Biochemist: This site on the flagellar protein FliT from Paraburkholderia mixes leucine, valine and isoleucine with charged and polar side chains. How does a small binder cover the greasy surface while satisfying the polar groups around it?

The target is: MDQNQLLERVVGLTQMIEEAAAISDWPRVARLMERRTPLLESLTLPTSPAALQALRRVQASIEGLRSRAITSRAELETEYSTAVRGVQAANAYTRVGML

The starting minibinder is: MRAFRRALARAGSPEAEWLVLLMYLAFAQVTGDPDDEEGFERMVRFAEAARRRGKSLKEILAAVRRWLRAQ

Here is the predicted structure of the unmutated complex.
Amino acid sequence: MDQNQLLERVVGLTQMIEEAAAISDWPRVARLMERRTPLLESLTLPTSPAALQALRRVQASIEGLRSRAITSRAELETEYSTAVRGVQAANAYTRVGML
Amino acid sequence: MRAFRRALARAGSPEAEWLVLLMYLAFAQVTGDPDDEEGFERMVRFAEAARRRGKSLKEILAAVRRWLRAQ
Repeated sequence: MDQNQLLERVVGLTQMIEEAAAISDWPRVARLMERRTPLLESLTLPTSPAALQALRRVQASIEGLRSRAITSRAELETEYSTAVRGVQAANAYTRVGML
Repeated sequence: MRAFRRALARAGSPEAEWLVLLMYLAFAQVTGDPDDEEGFERMVRFAEAARRRGKSLKEILAAVRRWLRAQ
């Protein structure tokens, strides 16, 4: 695949990831990141200024997304902990059938 | 991340800047912790040592990707 085409797909996936994160659709973020990973691993050293700017945007997105994910994870962990405490009580009574 | 910005600022060419960016992406993917300043600095020192041994930037990128998987 052409390095420019590869980079365009990485940028497109990065945009979709940011859109999903903006609405807290973290499962979609995870799926899109899985798609982007092999494309990132296929990148070599590009030679154009446009490619450099595209990579800078991807890096900035990752750094900013991590900050949002930490904040959202803390909020979700609070909600998750409350839900898990309720489910753990129910699951403790059914756990025997699974072991 | 301060270590990333320092490495980027020290890049003397577009190719070196691209190497730093690709190393950041590989680091973030493999470790899952793009804020690990000390880990990033270790990776940069590894890349700098390879450059001092005369490795090309392309060879350094491949070596960094391999080094990260071994961590």

Structural biologist: We can compare variants with a working design, the best so far. All the structures and effects are computed predictions for the interface, not measurements. At the start, the binder's second helix lies against target Leu43, Leu45, Leu52, Leu55 and Ile62. The following loop meets target Arg66, and the first and fourth helices add further contacts.

Biochemist: What does Leu57Phe do? That leucine, in the binder's fourth helix, only grazes target Leu45.

Structural biologist: Predicted affinity is about the same, so the starting design stays. The ring does rest against target Leu45, but apparently the added contact is worth little.

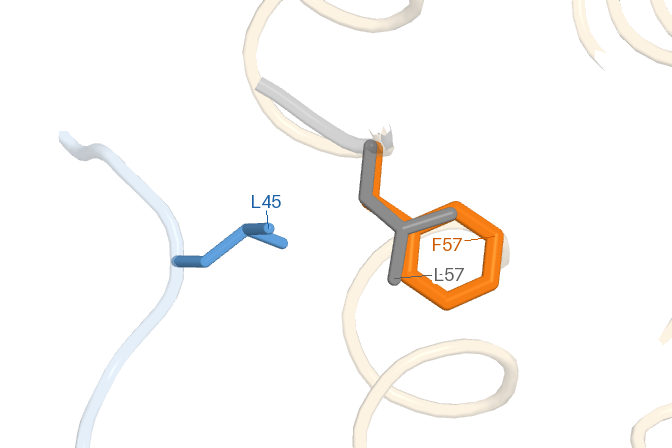
Leu57Phe beside target Leu45, with the old side chain gray, the new one orange and target residues blue. The close-ups each come from a single predicted structure, whose polar contacts are dashed; the text counts only contacts that most of the models share.

Biochemist: And Leu22Tyr? In the second helix, the leucine sits against target Leu43, Thr44 and Leu55.

Structural biologist: Predicted affinity falls, and we keep leucine. There is no reliable model of the bound variant, so I can only infer that a larger ring with a polar hydroxyl suits this mostly nonpolar patch poorly.

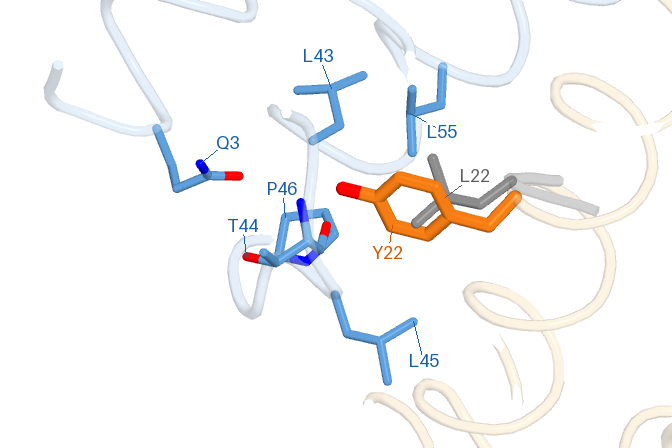
Leu22Tyr laid onto the earlier design's pose, near target Leu43, Thr44, Leu45 and Leu55.

Biochemist: Glu17Asp shortens a second-helix side chain that touches target Leu52 and forms a salt bridge with Arg56. What follows?

Structural biologist: A fall in predicted affinity, so glutamate stays. The variant's placement is uncertain. Aspartate keeps the charge, but its shorter reach or weaker helix preference may matter in this design.

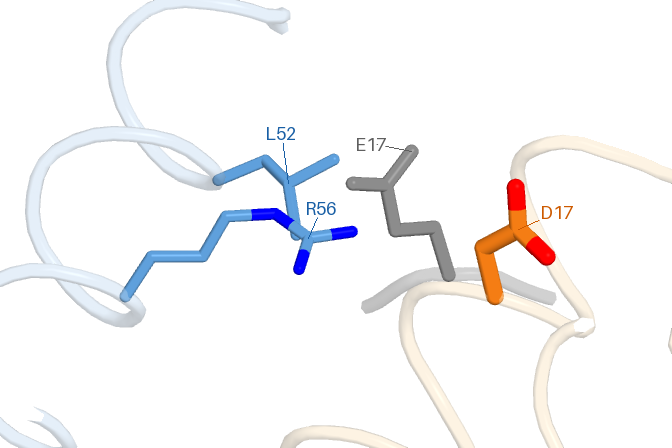
Glu17Asp with target Leu52 and Arg56.

Biochemist: What about Asp33Leu/Arg65His? The loop aspartate pairs with target Arg66. The fourth-helix arginine lies against target Glu41 and hydrogen-bonds to the backbone of target Leu40, Glu41 and Leu43.

Structural biologist: Predicted affinity falls, and the pair is dropped. The new contacts are unclear, but leucine cannot form a salt bridge, and histidine lacks arginine's reach and array of donors. Either could be responsible.

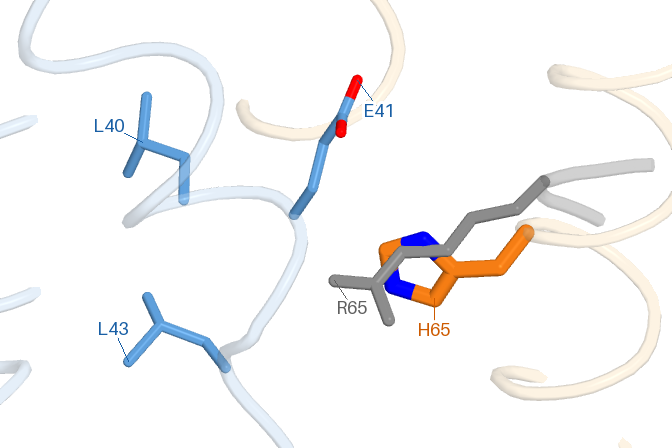
Arg65His with target Leu40, Glu41 and Leu43.

Biochemist: Take Phe4His/Leu61Tyr. The first-helix phenylalanine rests on target Gln59, while the fourth-helix leucine brushes target Leu43 and Thr44.

Structural biologist: This variant is set aside because predicted affinity falls. Both mutations add polar groups that could be costly to bury, though without a dependable pose that is conjecture.

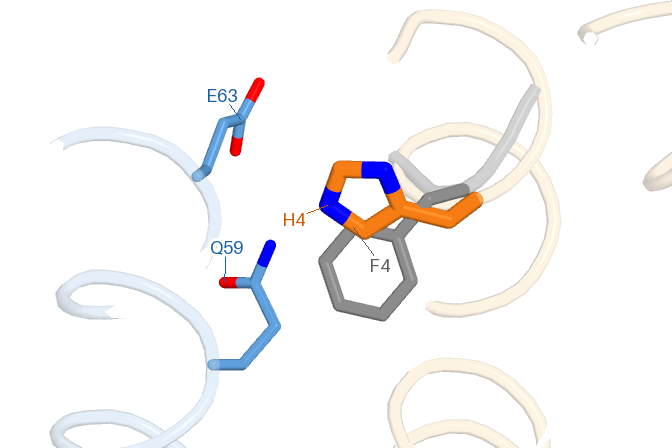
Phe4His superimposed on the earlier design's pose, with target Gln59 and Glu63.

Biochemist: Leu25Ala trims a second-helix residue that only skims target Leu40, Leu55, Val58, Gln59 and Ile62. Does that register?

Structural biologist: Yes, predicted affinity falls, so alanine is rejected. The complex cannot be modelled with confidence, but a lone methyl group probably leaves space unfilled among those side chains.

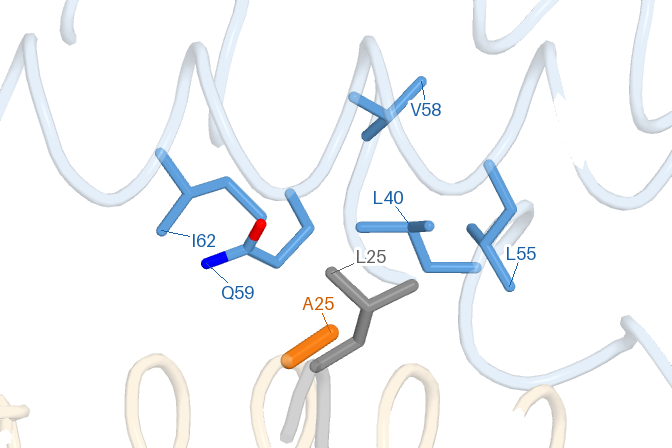
Leu25Ala among target Leu40, Leu55, Val58, Gln59 and Ile62.

Biochemist: How about Tyr24Ile/Asp35Trp? The second-helix tyrosine lies on target Gln59 and Ile62, and the loop aspartate sits against target Arg66 in a salt bridge.

Structural biologist: Predicted affinity falls, and neither is kept. No clear binding arrangement emerges. Losing the aromatic face, losing the charge or crowding the loop could each contribute.

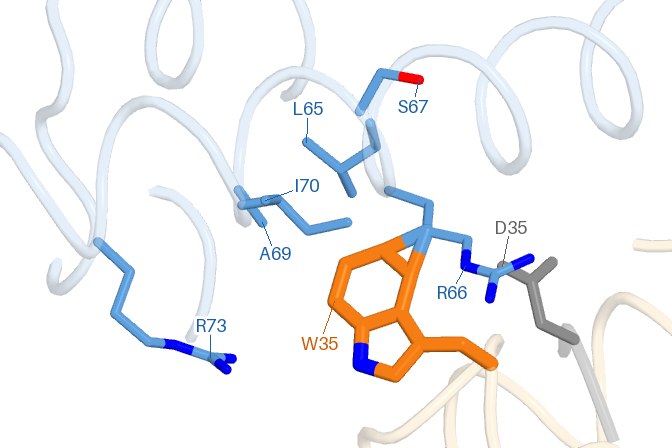
Asp35Trp near target Arg66, Ala69, Ile70 and Arg73.

Biochemist: Lys58Gly removes a fourth-helix side chain that hardly reaches target Leu45. What happens?

Structural biologist: Predicted affinity holds level, and the working design is unchanged. Glycine makes similarly faint contact, suggesting that the lysine contributes little here.

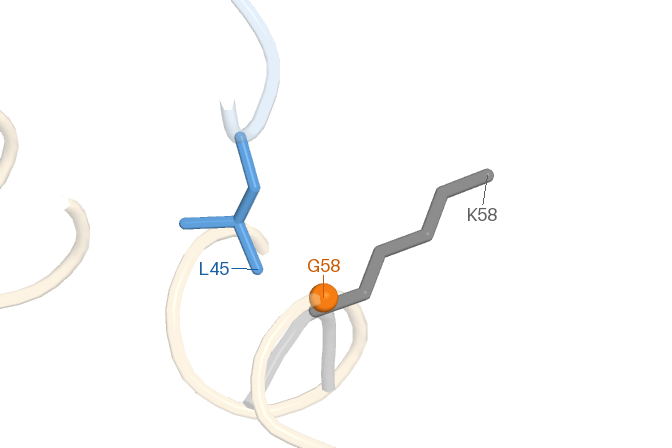
Lys58Gly beside target Leu45.

Biochemist: And Trp18Ile? This second-helix tryptophan covers target Leu45, Pro46, Leu52 and Leu55.

Structural biologist: Predicted affinity rises sharply, and this becomes the working design. Isoleucine keeps target Leu45, Pro46 and Leu52, exchanging Leu55 for Thr47. Binder Glu15 now meets target Thr47 too, and binder Leu61 meets target Thr44. The smaller side chain may let the binder settle closer to that target loop.

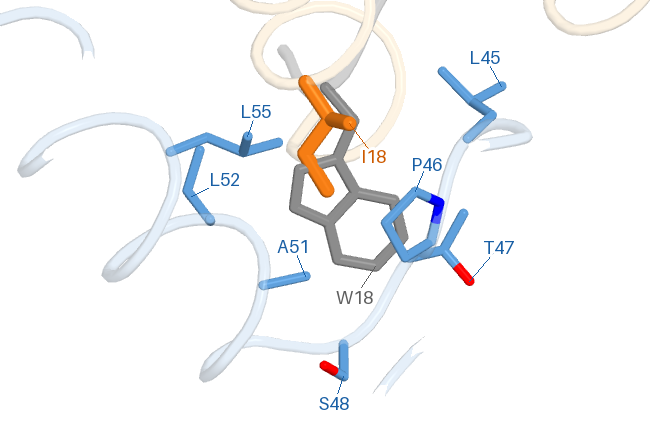
Trp18Ile with target Leu45, Pro46, Thr47, Leu52 and Leu55.

Biochemist: In that design, binder Leu22 contacts target Leu43, Leu45 and Leu55. What does Leu22Lys give?

Structural biologist: A large fall in predicted affinity, so leucine remains. The pose is unresolved, but burying a charge among leucines is likely to be expensive. Together with the tyrosine variant, this suggests a need for a medium-sized nonpolar side chain.

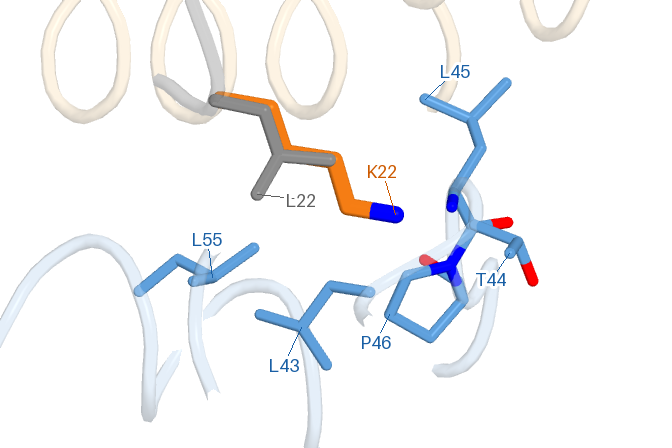
Leu22Lys laid onto the earlier design's pose, with target Leu43, Leu45 and Leu55.

Biochemist: Binder Leu25 now rests on target Val58. How does Leu25Met compare?

Structural biologist: Predicted affinity rises, and methionine joins the working design. It touches target Leu40, Leu55 and Gln59 as well as Val58. Its longer, flexible chain probably fills this space better than branched leucine, which also fits the loss with alanine.

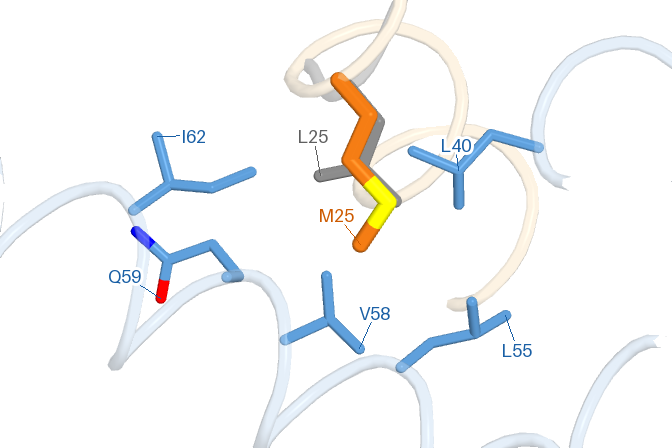
Leu25Met among target Leu40, Leu55, Val58, Gln59 and Ile62.

Biochemist: Consider Ile18Gly/Lys58Arg. At this stage the isoleucine contacts target Leu45, Leu52 and Leu55, and the lysine lies against target Leu45.

Structural biologist: With this pair predicted affinity rises, and both are carried forward. Neither new residue does more than brush the target. Binder Glu15 moves from target Thr47 to Leu45, and binder Met25 trades target Leu40 for Ile62. Binder Gln29 gains a hydrogen bond to target Glu41, while binder Leu61 loses contact with target Leu45. The benefit may come from this resettling of neighbours, but I cannot assign it to either mutation alone.

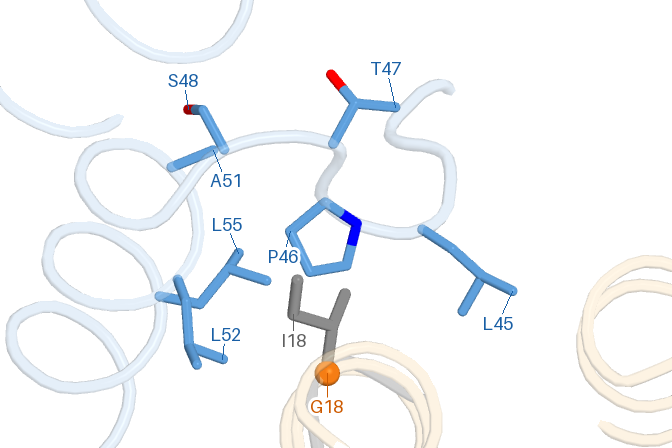
Ile18Gly with target Leu45, Pro46, Leu52 and Leu55.

Biochemist: What does Glu17Asp do in this background? The glutamate still touches target Leu52 and pairs with Arg56.

Structural biologist: Here predicted affinity scarcely moves, and glutamate is retained. Aspartate holds the salt bridge but gives up the leucine contact. The earlier penalty seems to depend on the surrounding sequence, although the contacts don't reveal why.

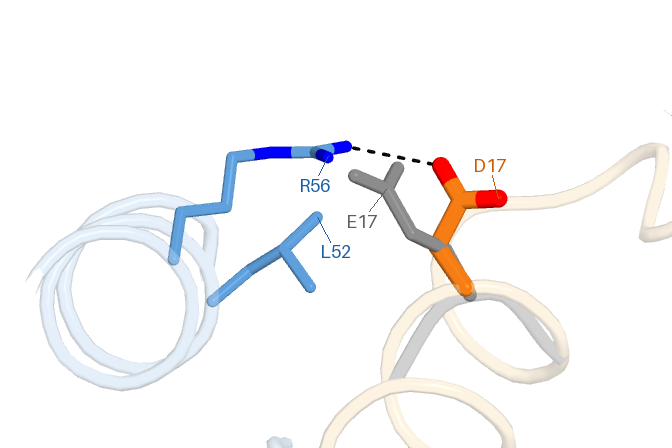
Glu17Asp beside target Leu52 and Arg56.

Biochemist: And Arg5Tyr, in the first helix? The arginine, initially salt-bridged to target Glu63, now only grazes it.

Structural biologist: There is no appreciable change in predicted affinity, so arginine stays. Tyrosine rests on target Glu63 and hydrogen-bonds to it. Meanwhile, binder Gln29 gains contact with target Leu40 but loses its hydrogen bond to Glu41, so the changes may cancel.

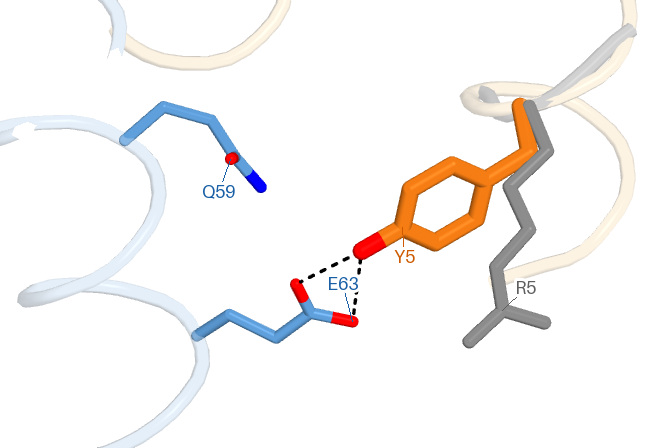
Arg5Tyr with target Gln59 and Glu63.

Biochemist: Glu15Val/Gln29Tyr alters both ends of the second helix. The glutamate touches target Leu45, and the glutamine touches target Thr37 and Glu41, hydrogen-bonding to the latter. What is the result?

Structural biologist: Predicted affinity is much the same, and neither is adopted. Valine still meets target Leu45, while tyrosine covers target Thr37, Leu40 and Glu41 without the hydrogen bond. Extra packing may compensate for that loss.

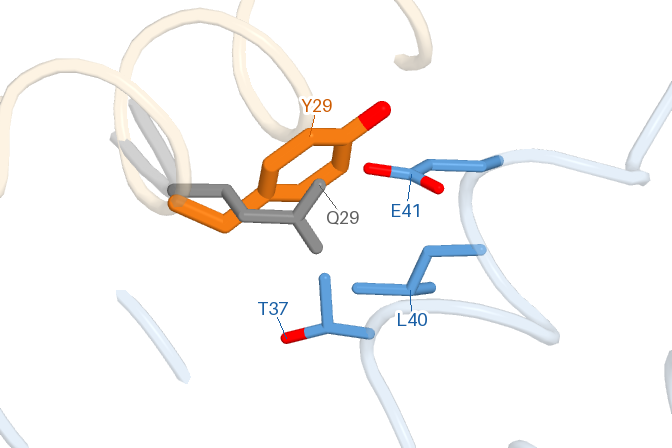
Gln29Tyr with target Thr37, Leu40 and Glu41.

Biochemist: What about Glu17Asp/Leu21Gly? The glutamate contacts target Leu52 and Arg56, and the leucine, one turn along, lies against target Leu55, Arg56 and Gln59.

Structural biologist: Predicted affinity falls steeply, and the pair is discarded. Aspartate keeps both partners, but glycine hardly reaches target Gln59, and the binder shifts. Its Pro14 and Glu15 gain contacts around target Pro46 to Ser48, while its Met25 loses target Leu55 and its Asp33 loses the salt bridge to target Arg66. Since Glu17Asp alone is neutral in this design, Leu21Gly is the likely cause, perhaps by removing central packing and loosening the helix.

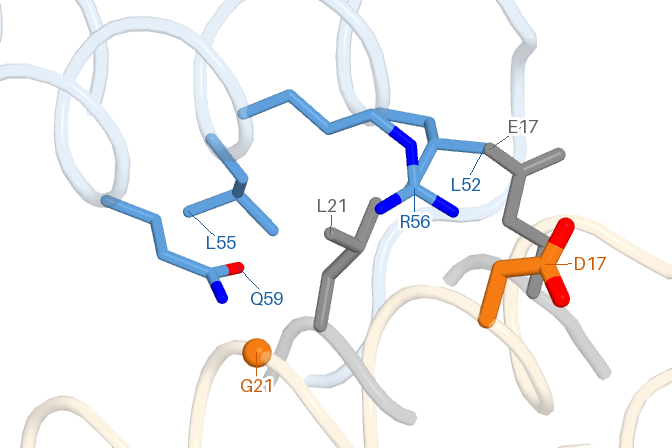
Glu17Asp/Leu21Gly with target Leu52, Leu55, Arg56 and Gln59.

Biochemist: How does Gln29Leu fare, replacing the glutamine that touches target Thr37 and hydrogen-bonds to Glu41?

Structural biologist: Predicted affinity stays about even, so we keep glutamine. Leucine sits against target Thr37 and Leu40. As with tyrosine, nonpolar contact seems able to stand in for the hydrogen bond.

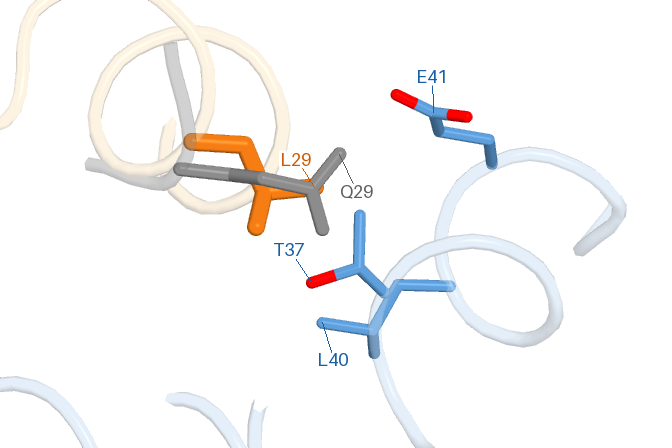
Gln29Leu with target Thr37, Leu40 and Glu41.

Biochemist: And Tyr24Leu/Gly32Asp? The tyrosine covers target Gln59 and Ile62, and the loop glycine lightly touches target Arg66.

Structural biologist: Predicted affinity falls a long way, and both are left out. Leucine meets target Gln59 and Glu63 but misses Ile62, and the new aspartate finds no consistent partner. Binder Pro34 gains a backbone hydrogen bond to target Arg66 and contacts with Ala69 and Ile70, while binder Asp33 loses its salt bridge. Removing the ring or reshaping the loop could explain the fall.

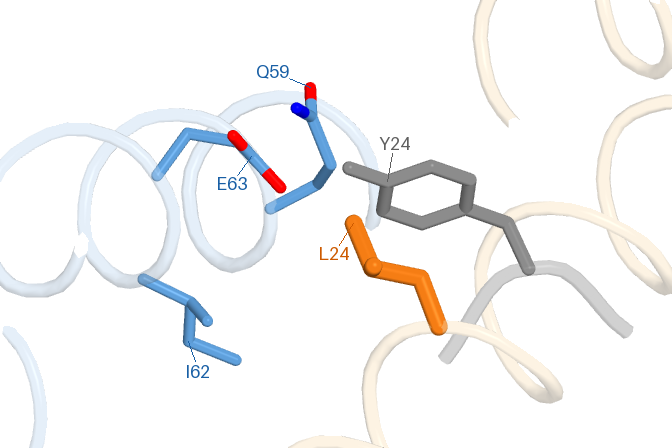
Tyr24Leu with target Gln59, Ile62 and Glu63.

Biochemist: Asp35His replaces a loop residue that forms a salt bridge with target Arg66. What does that do?

Structural biologist: It leaves predicted affinity essentially unchanged, and aspartate stays. Histidine only skims target Ile70. Both loop salt bridges disappear, as do binder Gln29's contact with target Thr37 and hydrogen bond to Glu41. New interactions may compensate: binder Tyr24 hydrogen-bonds to target Glu63, binder Asp33 makes a backbone hydrogen bond to target Arg66, and binder Pro34 meets target Ile70.

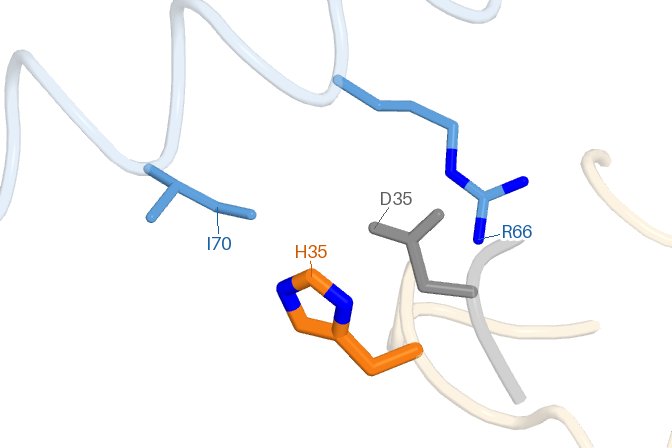
Asp35His with target Arg66 and Ile70.

Biochemist: Which design comes out best overall?

Structural biologist: The one carrying Trp18Gly/Leu25Met/Lys58Arg relative to the start. Its predicted affinity is far higher, and its interface is modelled with confidence.

Its sequence is: MRAFRRALARAGSPEAEGLVLLMYMAFAQVTGDPDDEEGFERMVRFAEAARRRGKSLREILAAVRRWLRAQ

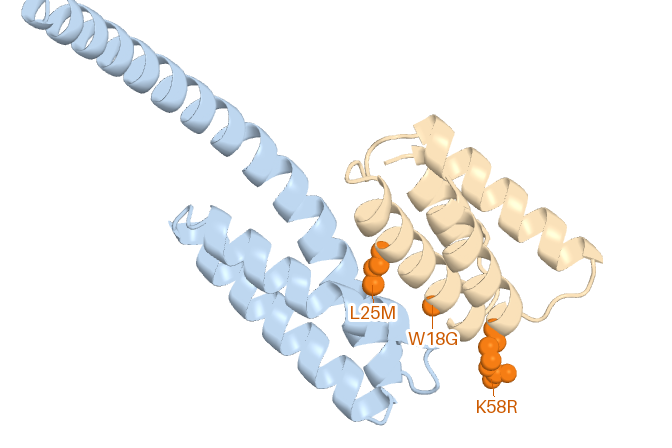
The whole final complex, with the target pale blue, the binder pale orange and side chains that differ from the start as orange spheres.

Biochemist: So what does this target want from a binder?

Structural biologist: The predictions favor a nonpolar helix face centred on target Leu55. On the binder, that means leucines at 21 and 22 and a flexible methionine at 25, reaching target Val58 and Ile62. They also favor something smaller than tryptophan at binder position 18, beside the target loop. Isoleucine helps on its own, whereas glycine's further gain appears only together with Arg58.

Around that core, the best model has binder Tyr24 on target Gln59 and Ile62, binder Phe4 on target Gln59, and binder Arg65 hydrogen-bonding to the target backbone, though the evidence for each comes from paired mutations. Acidic binder residues face target Arg56 and Arg66, but not every salt bridge appears essential, and binder positions 5, 29, 35, 57 and 58 tolerate substitution. What the predictions disfavor most clearly is disturbing the binder's core, with a charge or a bulky polar ring at 22, or by cutting back the side chain at 21 or 25.